Engineer: An arginine shares its site with a cluster of aromatic side chains on our target, the molybdenum import ATP-binding protein ModC.

The target sequence is MSNISVRFSGKLDKFDLDVAFDIPGQGVTALFGQSGCGKTTVLRCLAGLERVQNGYLCVGRHIWQDKHTFVPAHKRAVGYVFQEANLFDHLSVKGNLQFALKRRNKGTGANFDDVVNLLGLSGLLDRYPENLSGGERQRVAIARALLSAPEILLMDEPLSALDRFSKDEIIPYLERLSDVLSIPVVFISHDTDEVERLADHMVLMEQGRIRANGPLLDVLSDPTLFIAKSAKTASVLEGRISAFDQEDQLSTLDMGGADLFVPGYVGQIGDVRRLRIAATDVSLAVDEPSKTTILNVLATRITDIHVIDGARVNIVLSIGDRSQSRLIARITMRSLKSFDFQIGQLVYAQVKGVSMVERRKGKRR

The starting minibinder, 73 residues long, is MRRFSKQLIARFIKEEFKKGRISKDDYDELYFRLDLYFSGGKRYLSEDQVRALFSIVGDKFPEIFRRFLEYAQ

A model of the two together, with the target as the first chain:
């Protein structure tokens, strides 16, 4: 299925690791979980910096670990980005990037000028690390990692040490990585906002084990997972811009057999946009509403009912016949009882608000 | 099982360079790999991990790991 197969089991000092998962060989995967769950250990095992007794690792078509094979870390084509950018302070930005070029193990990597342009470093090449913002330092670290010609890019909490301004500087560059890189990117995070903005695929860890592994939008909308129970629960969906009404200033997004309307210009026709709908912004009607100011009324089917507590219920909804998208409505227990909602029932979802998850244009083509 | 700190390993690598037993290029490579092995809040390396670290220059300097073990006594 995916191009990367991972199986690590073994005991560490105070910690049992037992993970098995496959992830895509392209795009951005978030490895998510609480501090101490084993995320960093998995990343280190991928890089060959830790060795568990019972390991299997295949990256692309190369086996890096199995019963008879362990490729040493320095022979693995891994780009590794530290939580804090560990740049050589005595070298300029250009000097730091040239260090990576000298140490290419193999073959053709990304072109120097292309990487500099991708990470917005043209004006920074003569500067030294002490004269860079935190965001600029991390962009240099990513560029250095890419110039080593890696088969996989690994990032260990790449945003966690940055202030809000520095995060805002770097996030647009990170968002473009899945569009321009032909290699898989794996990053560790404990922040759902980062994951929503950056990832295509999500691996959720708990106490040395895999709790969920799948497309980001599926994992974020899974009602059985911890993230579905928070007060900020939202559905994250993707839609393709299909129209813009200039008179009403209204964009239409195709959600796979259903249309969603968003006020304002949100991009060119054909662009894919990621949307966020808070569970509290969705209400349900049994009959199709009429004479309402609610613009977005979606025909949906109830696929799951998940009681949160004595007062609140999450209703999971499918949108259209062809869509893999899930929508979550948070309703009251009174409403659940009053309407006697059942799995399989057709209902109309009334969506009061939609926010755009900021992403750079670049998914076209 | 012995455990080795970053400071101890770094000091050894620096002394090998100062004594001319490793080149500047190998010093830079070992130092970069030292940072990599200690990533993610790692406090100590095992003997096997240190052996792996020095294997990057092991073909040129086959005795370097043994010299480290003697240094670390």
């Amino acid at each position: 299925m995916s191009n990367i197969s991972v199986r690590f089991s073994g005991k560490l000092d105070k910690f049992d690791l037992d993970v098995a998962f496959d992830i895509p060989g392209q795009g951005v995967t978030a490895l998510f979980g609480q501090s101490g769950c084993g995320k960093t250990t998995v990343l280190r095992c991928l890089a060959g910096l830790e060795r568990v007794q019972n390991g299997y690792l295949c990256v692309g078509r190369h086996i890096w670990q199995d019963k008879h094979t362990f490729v040493p870390a320095h022979k693995r084509a891994v780009g590794y980005v530290f939580q804090e950018a560990n740049l050589f302070d005595h070298l300029s930005v250009k000097g730091n990037l040239q260090f990576a070029l000298k140490r290419r193990n193999k073959g053709t990597g990304a072109n120097f000028d292309d990487v500099v342009n991708l990470l917005g470093l043209s004006g920074l090449l003569d500067r030294y690390p002490e004269n860079l913002s935190g965001g600029e330092r991390q962009r240099v670290a990513i560029a250095r990692a890419l110039l080593s010609a890696p088969e996989i890019l690994l990032m260990d909490e790449p945003l966690s040490a940055l202030d809000r301004f520095s995060k805002d500087e770097i996030i647009p560059y990170l968002e473009r990585l899945s569009d321009v890189l032909s290699i898989p990117v794996v990053f560790i995070s404990h922040d759902t906002d980062e994951v929503e903005r950056l990832a295509d695929h999500m691996v959720l860890m708990e106490q040395g084990r895999i709790r969920a592994n799948g497309p980001l939008l599926d994992v974020l909308s899974d009602p059985t997972l911890f993230i579905a129970k928070s007060a900020k629960t939202a559905s994250v969906l993707e839609g393709r811009i299909s129209a813009f009404d200039q008179e009403d200033q209204l964009s239409t997004l195709d959600m796979g057999g259903a249309d969603l309307f968003v006020p304002g210009y949100v991009g060119q026709i054909g662009d894919v946009r990621r949307l966020r709908i808070a569970a509290t912004d969705v209400s349900l009607a049994v009959d199709e509403p009429s004479k309402t100011t609610i613009l977005n009324v979606l025909a949906t089917r109830i696929t799951d009912i998940h009681v949160i507590d004595g007062a609140r219920v999450n209703i999971v909804l499918s949108i259209g016949d062809r869509s893999q998208s899930r929508l979550i409505a948070r309703i009251t227990m009174r409403s659940l009882k009053s309407f006697d909602f059942q799995i399989g029932q057709l209902v109309y979802a009334q969506v009061k608000g939609v926010s755009m998850v900021e992403r750079r244009k670049g998914k076209r083509r | 099982m012995r455990r080795f700190s970053k400071q101890l390993i770094a000091r050894f690598i620096k002394e090998e360079f100062k004594k001319g037993r490793i080149s500047k290029d190998d010093y830079d490579e070992l130092y970069f790999r030292l940072d990599l092995y200690f990533s993610g809040g790692k406090r100590y390396l095992s003997e096997d991990q240190v052996r792996a670290l020095f294997s990057i220059v092991g073909d040129k300097f086959p005795e370097i790991f043994r010299r480290f073990l003697e240094y670390a006594q």

How do they meet?

Analyst: Mainly through the binder's second helix, which lies against the target's Leu49, Tyr80, Phe82, Phe88 and Phe99. Its end and the following loop hydrogen-bond to the arginine, target Arg44. All structures and outcomes here are computed, so experiments might show something different.

Engineer: Call the best design at each point the parent sequence. True or false: Tyr31→Glu with Asp35→Met would favor binding.

Analyst: True, as predicted, and this mutant becomes the parent sequence. Asp35 touches only target Phe82, whereas Met35 also reaches Asn86 and Phe88. A flexible, nonpolar chain probably suits those rings better than a carboxylate. Glu31 merely grazes Phe88, though it may contribute.

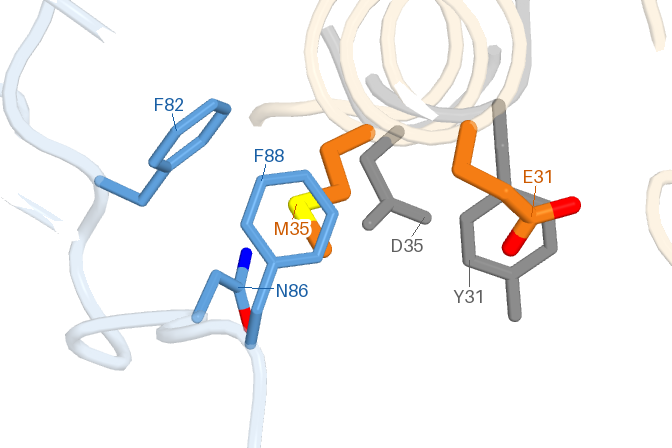
Asp35→Met and Tyr31→Glu near target Phe82, Asn86 and Phe88, with old side chains gray, new ones orange and target residues blue. The close-ups each come from a single predicted structure, whose polar contacts are dashed; only those that persist from model to model count as bonds in the text.

Engineer: Which way does binding move with Phe32→Tyr, Lys42→Asp and Ile56→His?

Analyst: Sharply downward in the prediction. Tyr32 keeps target Phe99 and Arg103 but loses Phe82, Phe88 and Arg144. Asp42 pairs with target Arg44 instead of Glu50, His56 hydrogen-bonds to target Lys75, and the whole binder shifts. The added hydroxyl may fit the aromatic cluster poorly.

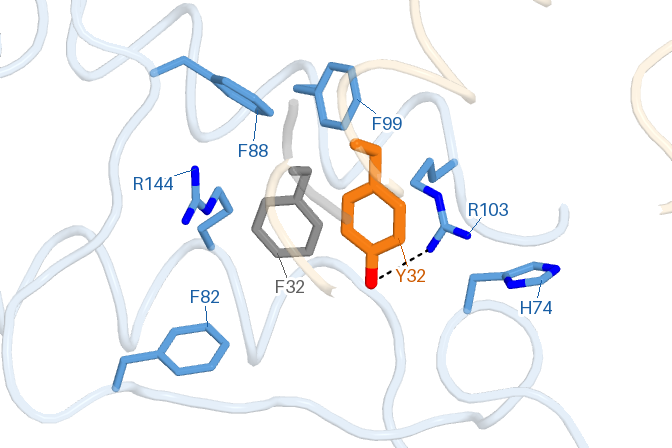
Phe32→Tyr among target Phe82, Phe88, Phe99, Arg103 and Arg144.

Engineer: Claim: Lys18→Arg, Glu29→Asp, Arg43→Glu and Ile56→Val make a better binder. Agree or disagree?

Analyst: Agree, it is predicted to bind better, and all four carry forward. Asp29 keeps the salt bridge to target Arg103 and now also rests against it, while Val56 settles onto target His74, which isoleucine only brushes. Shorter chains may fit more snugly. Binder positions 18 and 43 make no lasting contact either way.

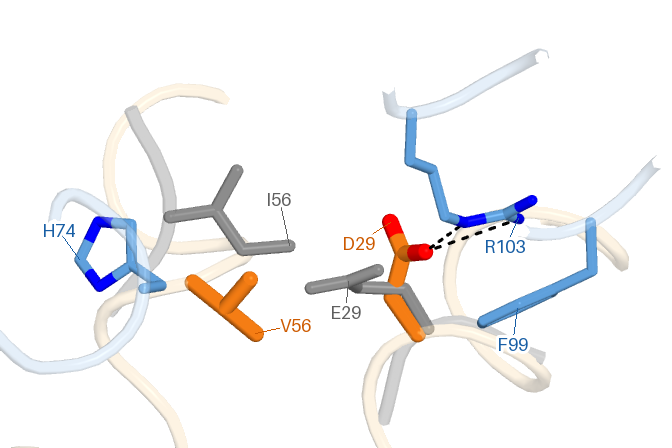
Glu29→Asp and Ile56→Val with target His74, Phe99 and Arg103.

Engineer: Is Arg21→Tyr with Asp48→Glu an upgrade?

Analyst: No, more of a predicted sidegrade, so the parent sequence stays. Neither original residue engages the target, and of the replacements only Glu48 just reaches it, at Arg51.

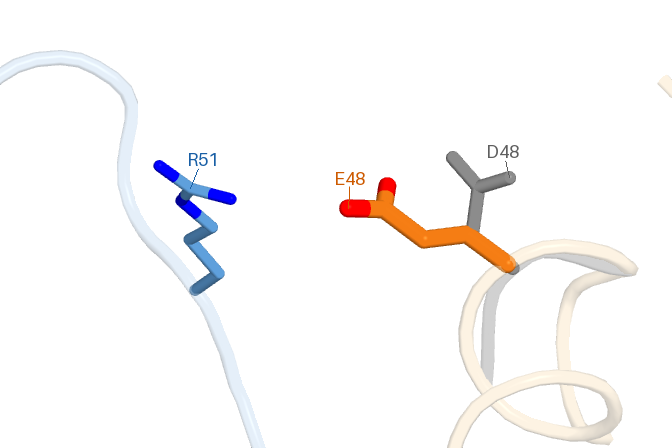
Asp48→Glu beside target Arg51.

Engineer: What about Arg3→His, Asp28→Tyr, Phe32→Asp and Ser39→Ile? Worth it?

Analyst: Probably not; binding is predicted to fall steeply. His3 loses the salt bridge to target Asp13, and Ile39 lacks serine's hydroxyl for bonding to target Arg44 and Tyr80. Asp32 trades aromatic packing for a charge beside nonpolar rings, which is probably costly. Tyr28's added contact with target Phe88 does not compensate.

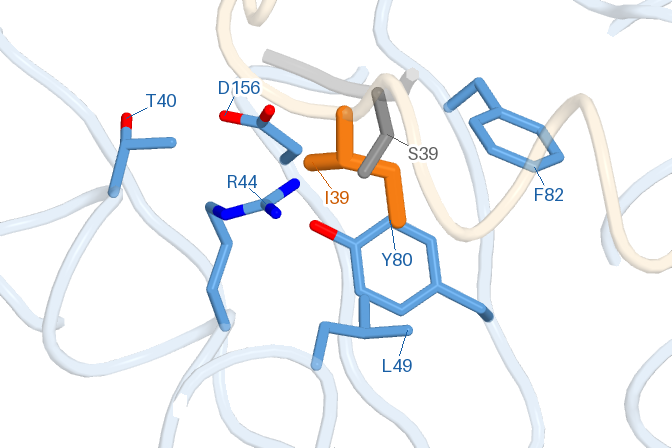
Ser39→Ile near target Arg44, Tyr80 and Phe82.

Engineer: True or false: Phe38→Tyr with Gln49→Thr would favor binding.

Analyst: False; it is expected to disfavor binding. Gln49 hydrogen-bonds to target Glu50 and the Leu49 backbone, and threonine seems too short to do so. Tyr38 loses a faint contact with target Arg44, and binder Ser39 lets go of target Tyr80.

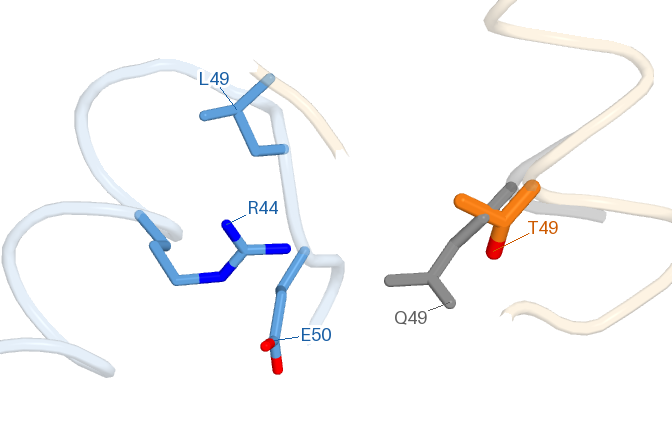
Gln49→Thr with target Arg44, Leu49 and Glu50.

Engineer: In which direction, if any, do Asp29→Trp, Phe32→Met and Lys42→His take binding?

Analyst: Downward: modelled binding deteriorates greatly. Trp29 lies against target Phe99 and Arg103 but forfeits the salt bridge, and Met32 no longer reaches Phe99. His42 replaces salt bridges to target Asp13 and Glu50 with a hydrogen bond to Glu50. Lost charge pairs and lost packing may both matter.

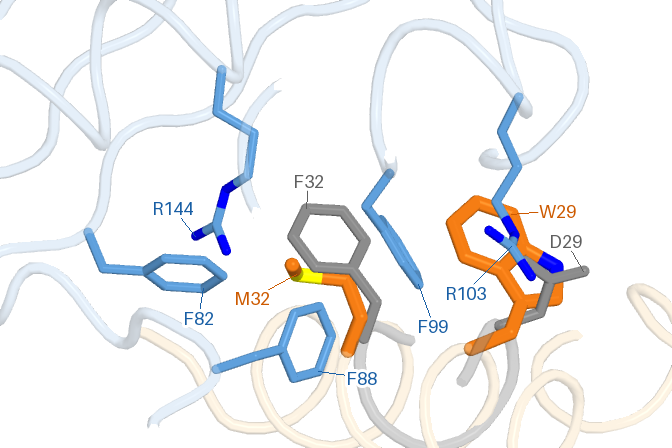
Phe32→Met and Asp29→Trp near target Phe82, Phe88, Phe99 and Arg103.

Engineer: Claim: Lys24→Arg with Asp25→Asn beats the parent sequence. Agree?

Analyst: Disagree; predicted binding is about equal, and neither edit is kept. The mutant gives up Lys24's hydrogen bond to target His90 and Asp25's bonds to target Lys102 and Arg103. The contacts do not explain why that costs so little.

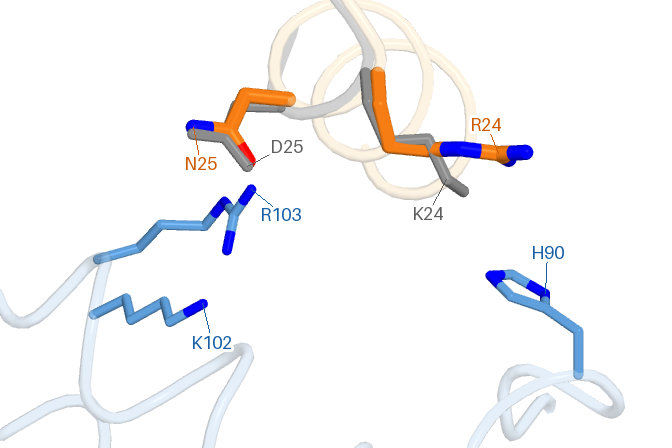
Asp25→Asn and Lys24→Arg with target His90, Lys102 and Arg103.

Engineer: Is Met35→Asp with Ala52→Glu an upgrade?

Analyst: No, a predicted downgrade. Asp35 keeps target Phe82 but loses Asn86 and Phe88, while binder position 52 stays clear of the target. This supports methionine's value at 35, though the second edit prevents a clean test.

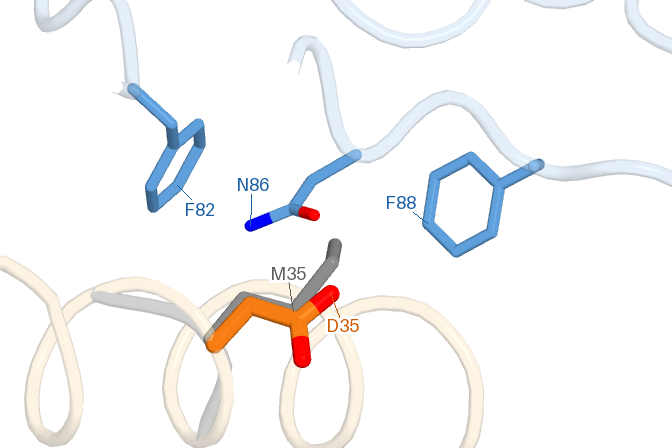
Met35→Asp beside target Phe82, Asn86 and Phe88.

Engineer: Are Phe32→Val, Leu36→Met, Ser39→Phe and Val56→Ser worth making?

Analyst: Probably not; binding is expected to drop. Of the target's phenylalanines, Val32 retains only Phe99. Met36 loses target Arg44, Leu49 and Phe82 while gaining Ala73, and Ser56 still meets target His74. Phe39 covers more surface but sacrifices the hydroxyl's hydrogen bonds.

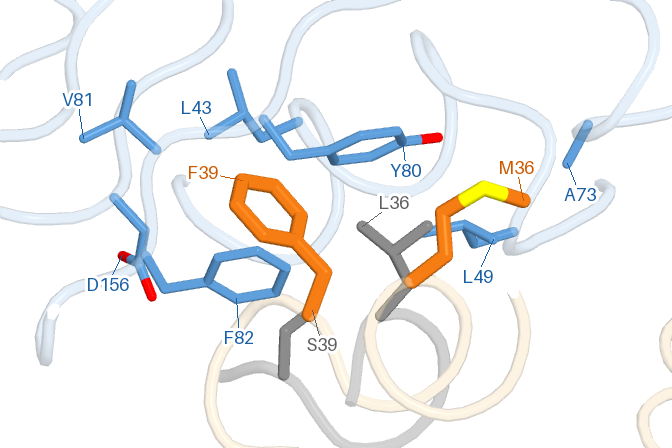
Ser39→Phe and Leu36→Met near target Leu49, Ala73, Tyr80 and Phe82.

Engineer: True or false: Phe32→Glu, Met35→Arg, Ser39→Trp and Lys42→Asn would favor binding.

Analyst: False; the prediction strongly disfavors it. Glu32 and Arg35 surrender most packing on the target's phenylalanines, plausibly because charges suit that surface poorly. Asn42 loses lysine's salt bridges. Trp39 gains a hydrogen bond to target Asp156, without rescuing the mutant.

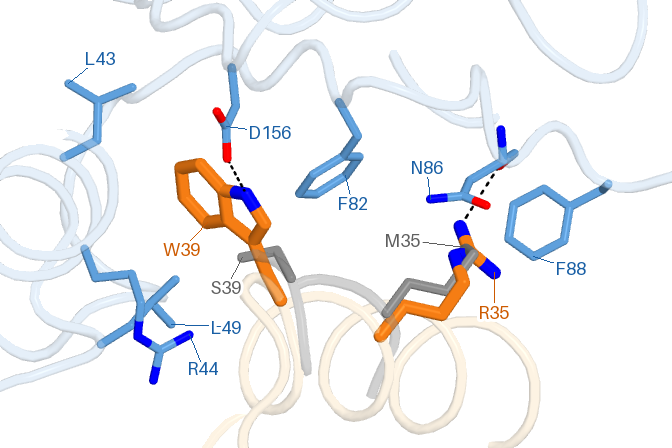
Ser39→Trp and Met35→Arg near target Arg44, Phe82, Asn86 and Asp156.

Engineer: Which way for Arg3→Ser with Tyr37→Arg?

Analyst: Far downward, by prediction. In the parent sequence, Arg3 pairs with target Asp13, and Tyr37 rests on target Leu49 with a backbone hydrogen bond to Arg44. The mutant cannot be placed reliably, so its contacts are unknown. Repulsion between the new arginine and target Arg44 is only a guess.

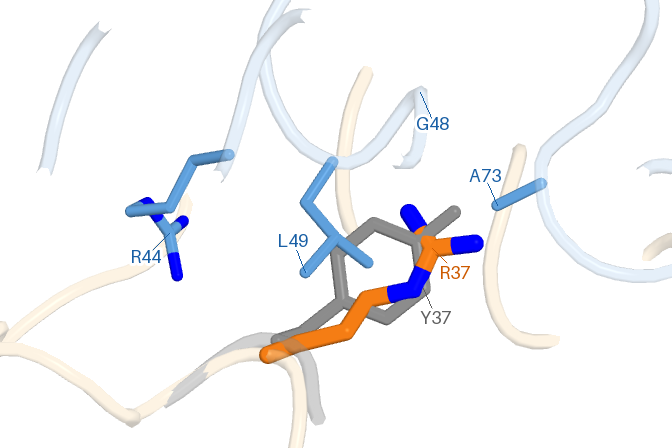
Tyr37→Arg, with the mutant overlaid on the parent sequence's pose, near target Arg44, Gly48, Leu49 and Ala73.

Engineer: Claim: Lys24→Glu with Glu31→Gln binds better. Agree or disagree?

Analyst: Disagree; computed binding is about equal, so the parent sequence stands. Glu24 drops the hydrogen bond to target His90, which again looks dispensable. Gln31 skims target Phe88 just as glutamate does.

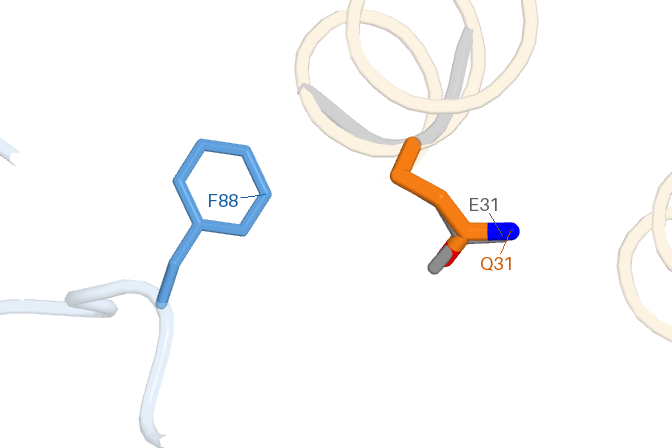
Glu31→Gln beside target Phe88.

Engineer: Is the mutant with Lys24→Arg, Arg33→Gln and Ser55→Gly an upgrade?

Analyst: Yes, a predicted upgrade, and it becomes the parent sequence. Arg24 only grazes target His90, Gln33 loosens arginine's packing on target His74, and Gly55 hydrogen-bonds to His74 through its backbone in place of serine's side chain. These mostly lighter contacts do not explain the gain.

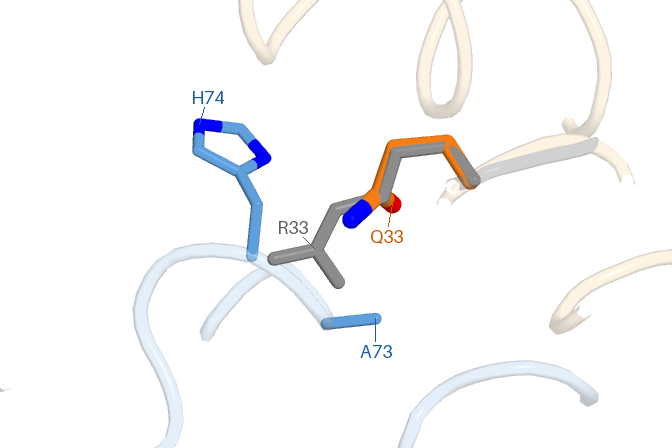
Arg33→Gln near target Ala73 and His74.

Engineer: How about Asp25→Lys, Asp28→Tyr and Tyr37→Met? Worth it?

Analyst: Probably not; predicted binding falls. Lys25 loses the salt bridges to target Lys102 and Arg103 and may repel them, unlike the neutral asparagine tolerated earlier. Tyr28 spreads from target Phe99 onto Phe88, His90 and Leu91, and Met37 keeps tyrosine's contacts, but either could share the blame.

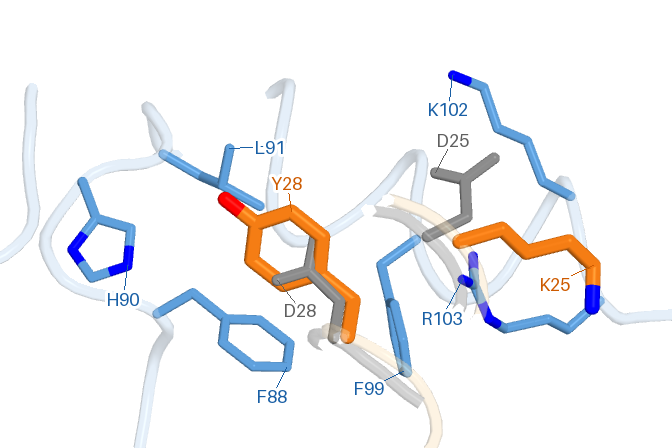
Asp28→Tyr and Asp25→Lys near target Phe88, His90, Phe99, Lys102 and Arg103.

Engineer: True or false: Phe32→Gln with Ser39→Trp would favor binding.

Analyst: False; modelled binding weakens. Gln32 holds target Phe99 but loses Phe82, Phe88 and Arg144. Trp39 trades the hydroxyl's bonds for broader packing and a bond to target Asp156, while binder Leu36 loses its backbone bond to target Arg44.

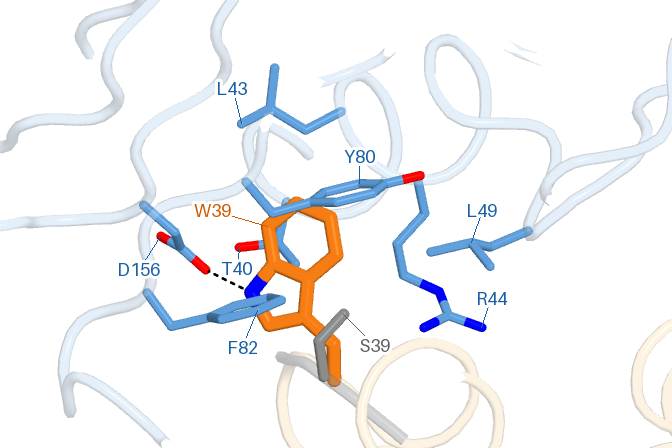
Ser39→Trp among target Arg44, Leu49, Tyr80, Phe82 and Asp156.

Engineer: Which design comes out best?

Analyst: The one carrying Lys18→Arg, Lys24→Arg, Glu29→Asp, Tyr31→Glu, Arg33→Gln, Asp35→Met, Arg43→Glu, Ser55→Gly and Ile56→Val. It is predicted to bind far better than the start, with a confidently modelled interface.

Its sequence is MRRFSKQLIARFIKEEFRKGRISRDDYDDLEFQLMLYFSGGKEYLSEDQVRALFGVVGDKFPEIFRRFLEYAQ

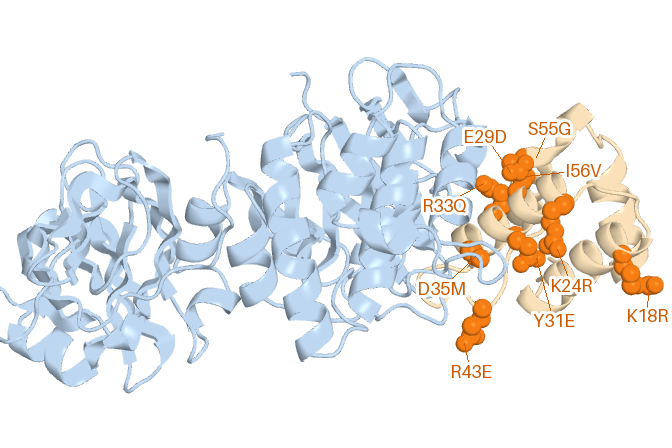
The final complex, with the target pale blue, the binder pale orange and side chains that differ from the start as orange spheres.

Engineer: So what does this target want from a binder?

Analyst: The predictions favor a nonpolar helix face: Phe32 and Met35 against the target's phenylalanines, and Leu36 and Tyr37 against its Leu49. Around that, they favor a small hydroxyl at binder position 39 for target Arg44 and Tyr80, Lys42 opposite target Glu50, and Gln49 reaching the target's Leu49 backbone. Aspartates at 25 and 29 suit the target's Lys102 and Arg103, and compact Val56 suits its His74.

Every mutant replacing binder Phe32, Tyr37, Ser39 or Lys42 is predicted to bind worse, though always alongside other edits, so individual blame remains an inference. On that evidence, avoid charges at 32 and 35, positive residues at 25 and 37, and bulk at 39, even when it adds contacts.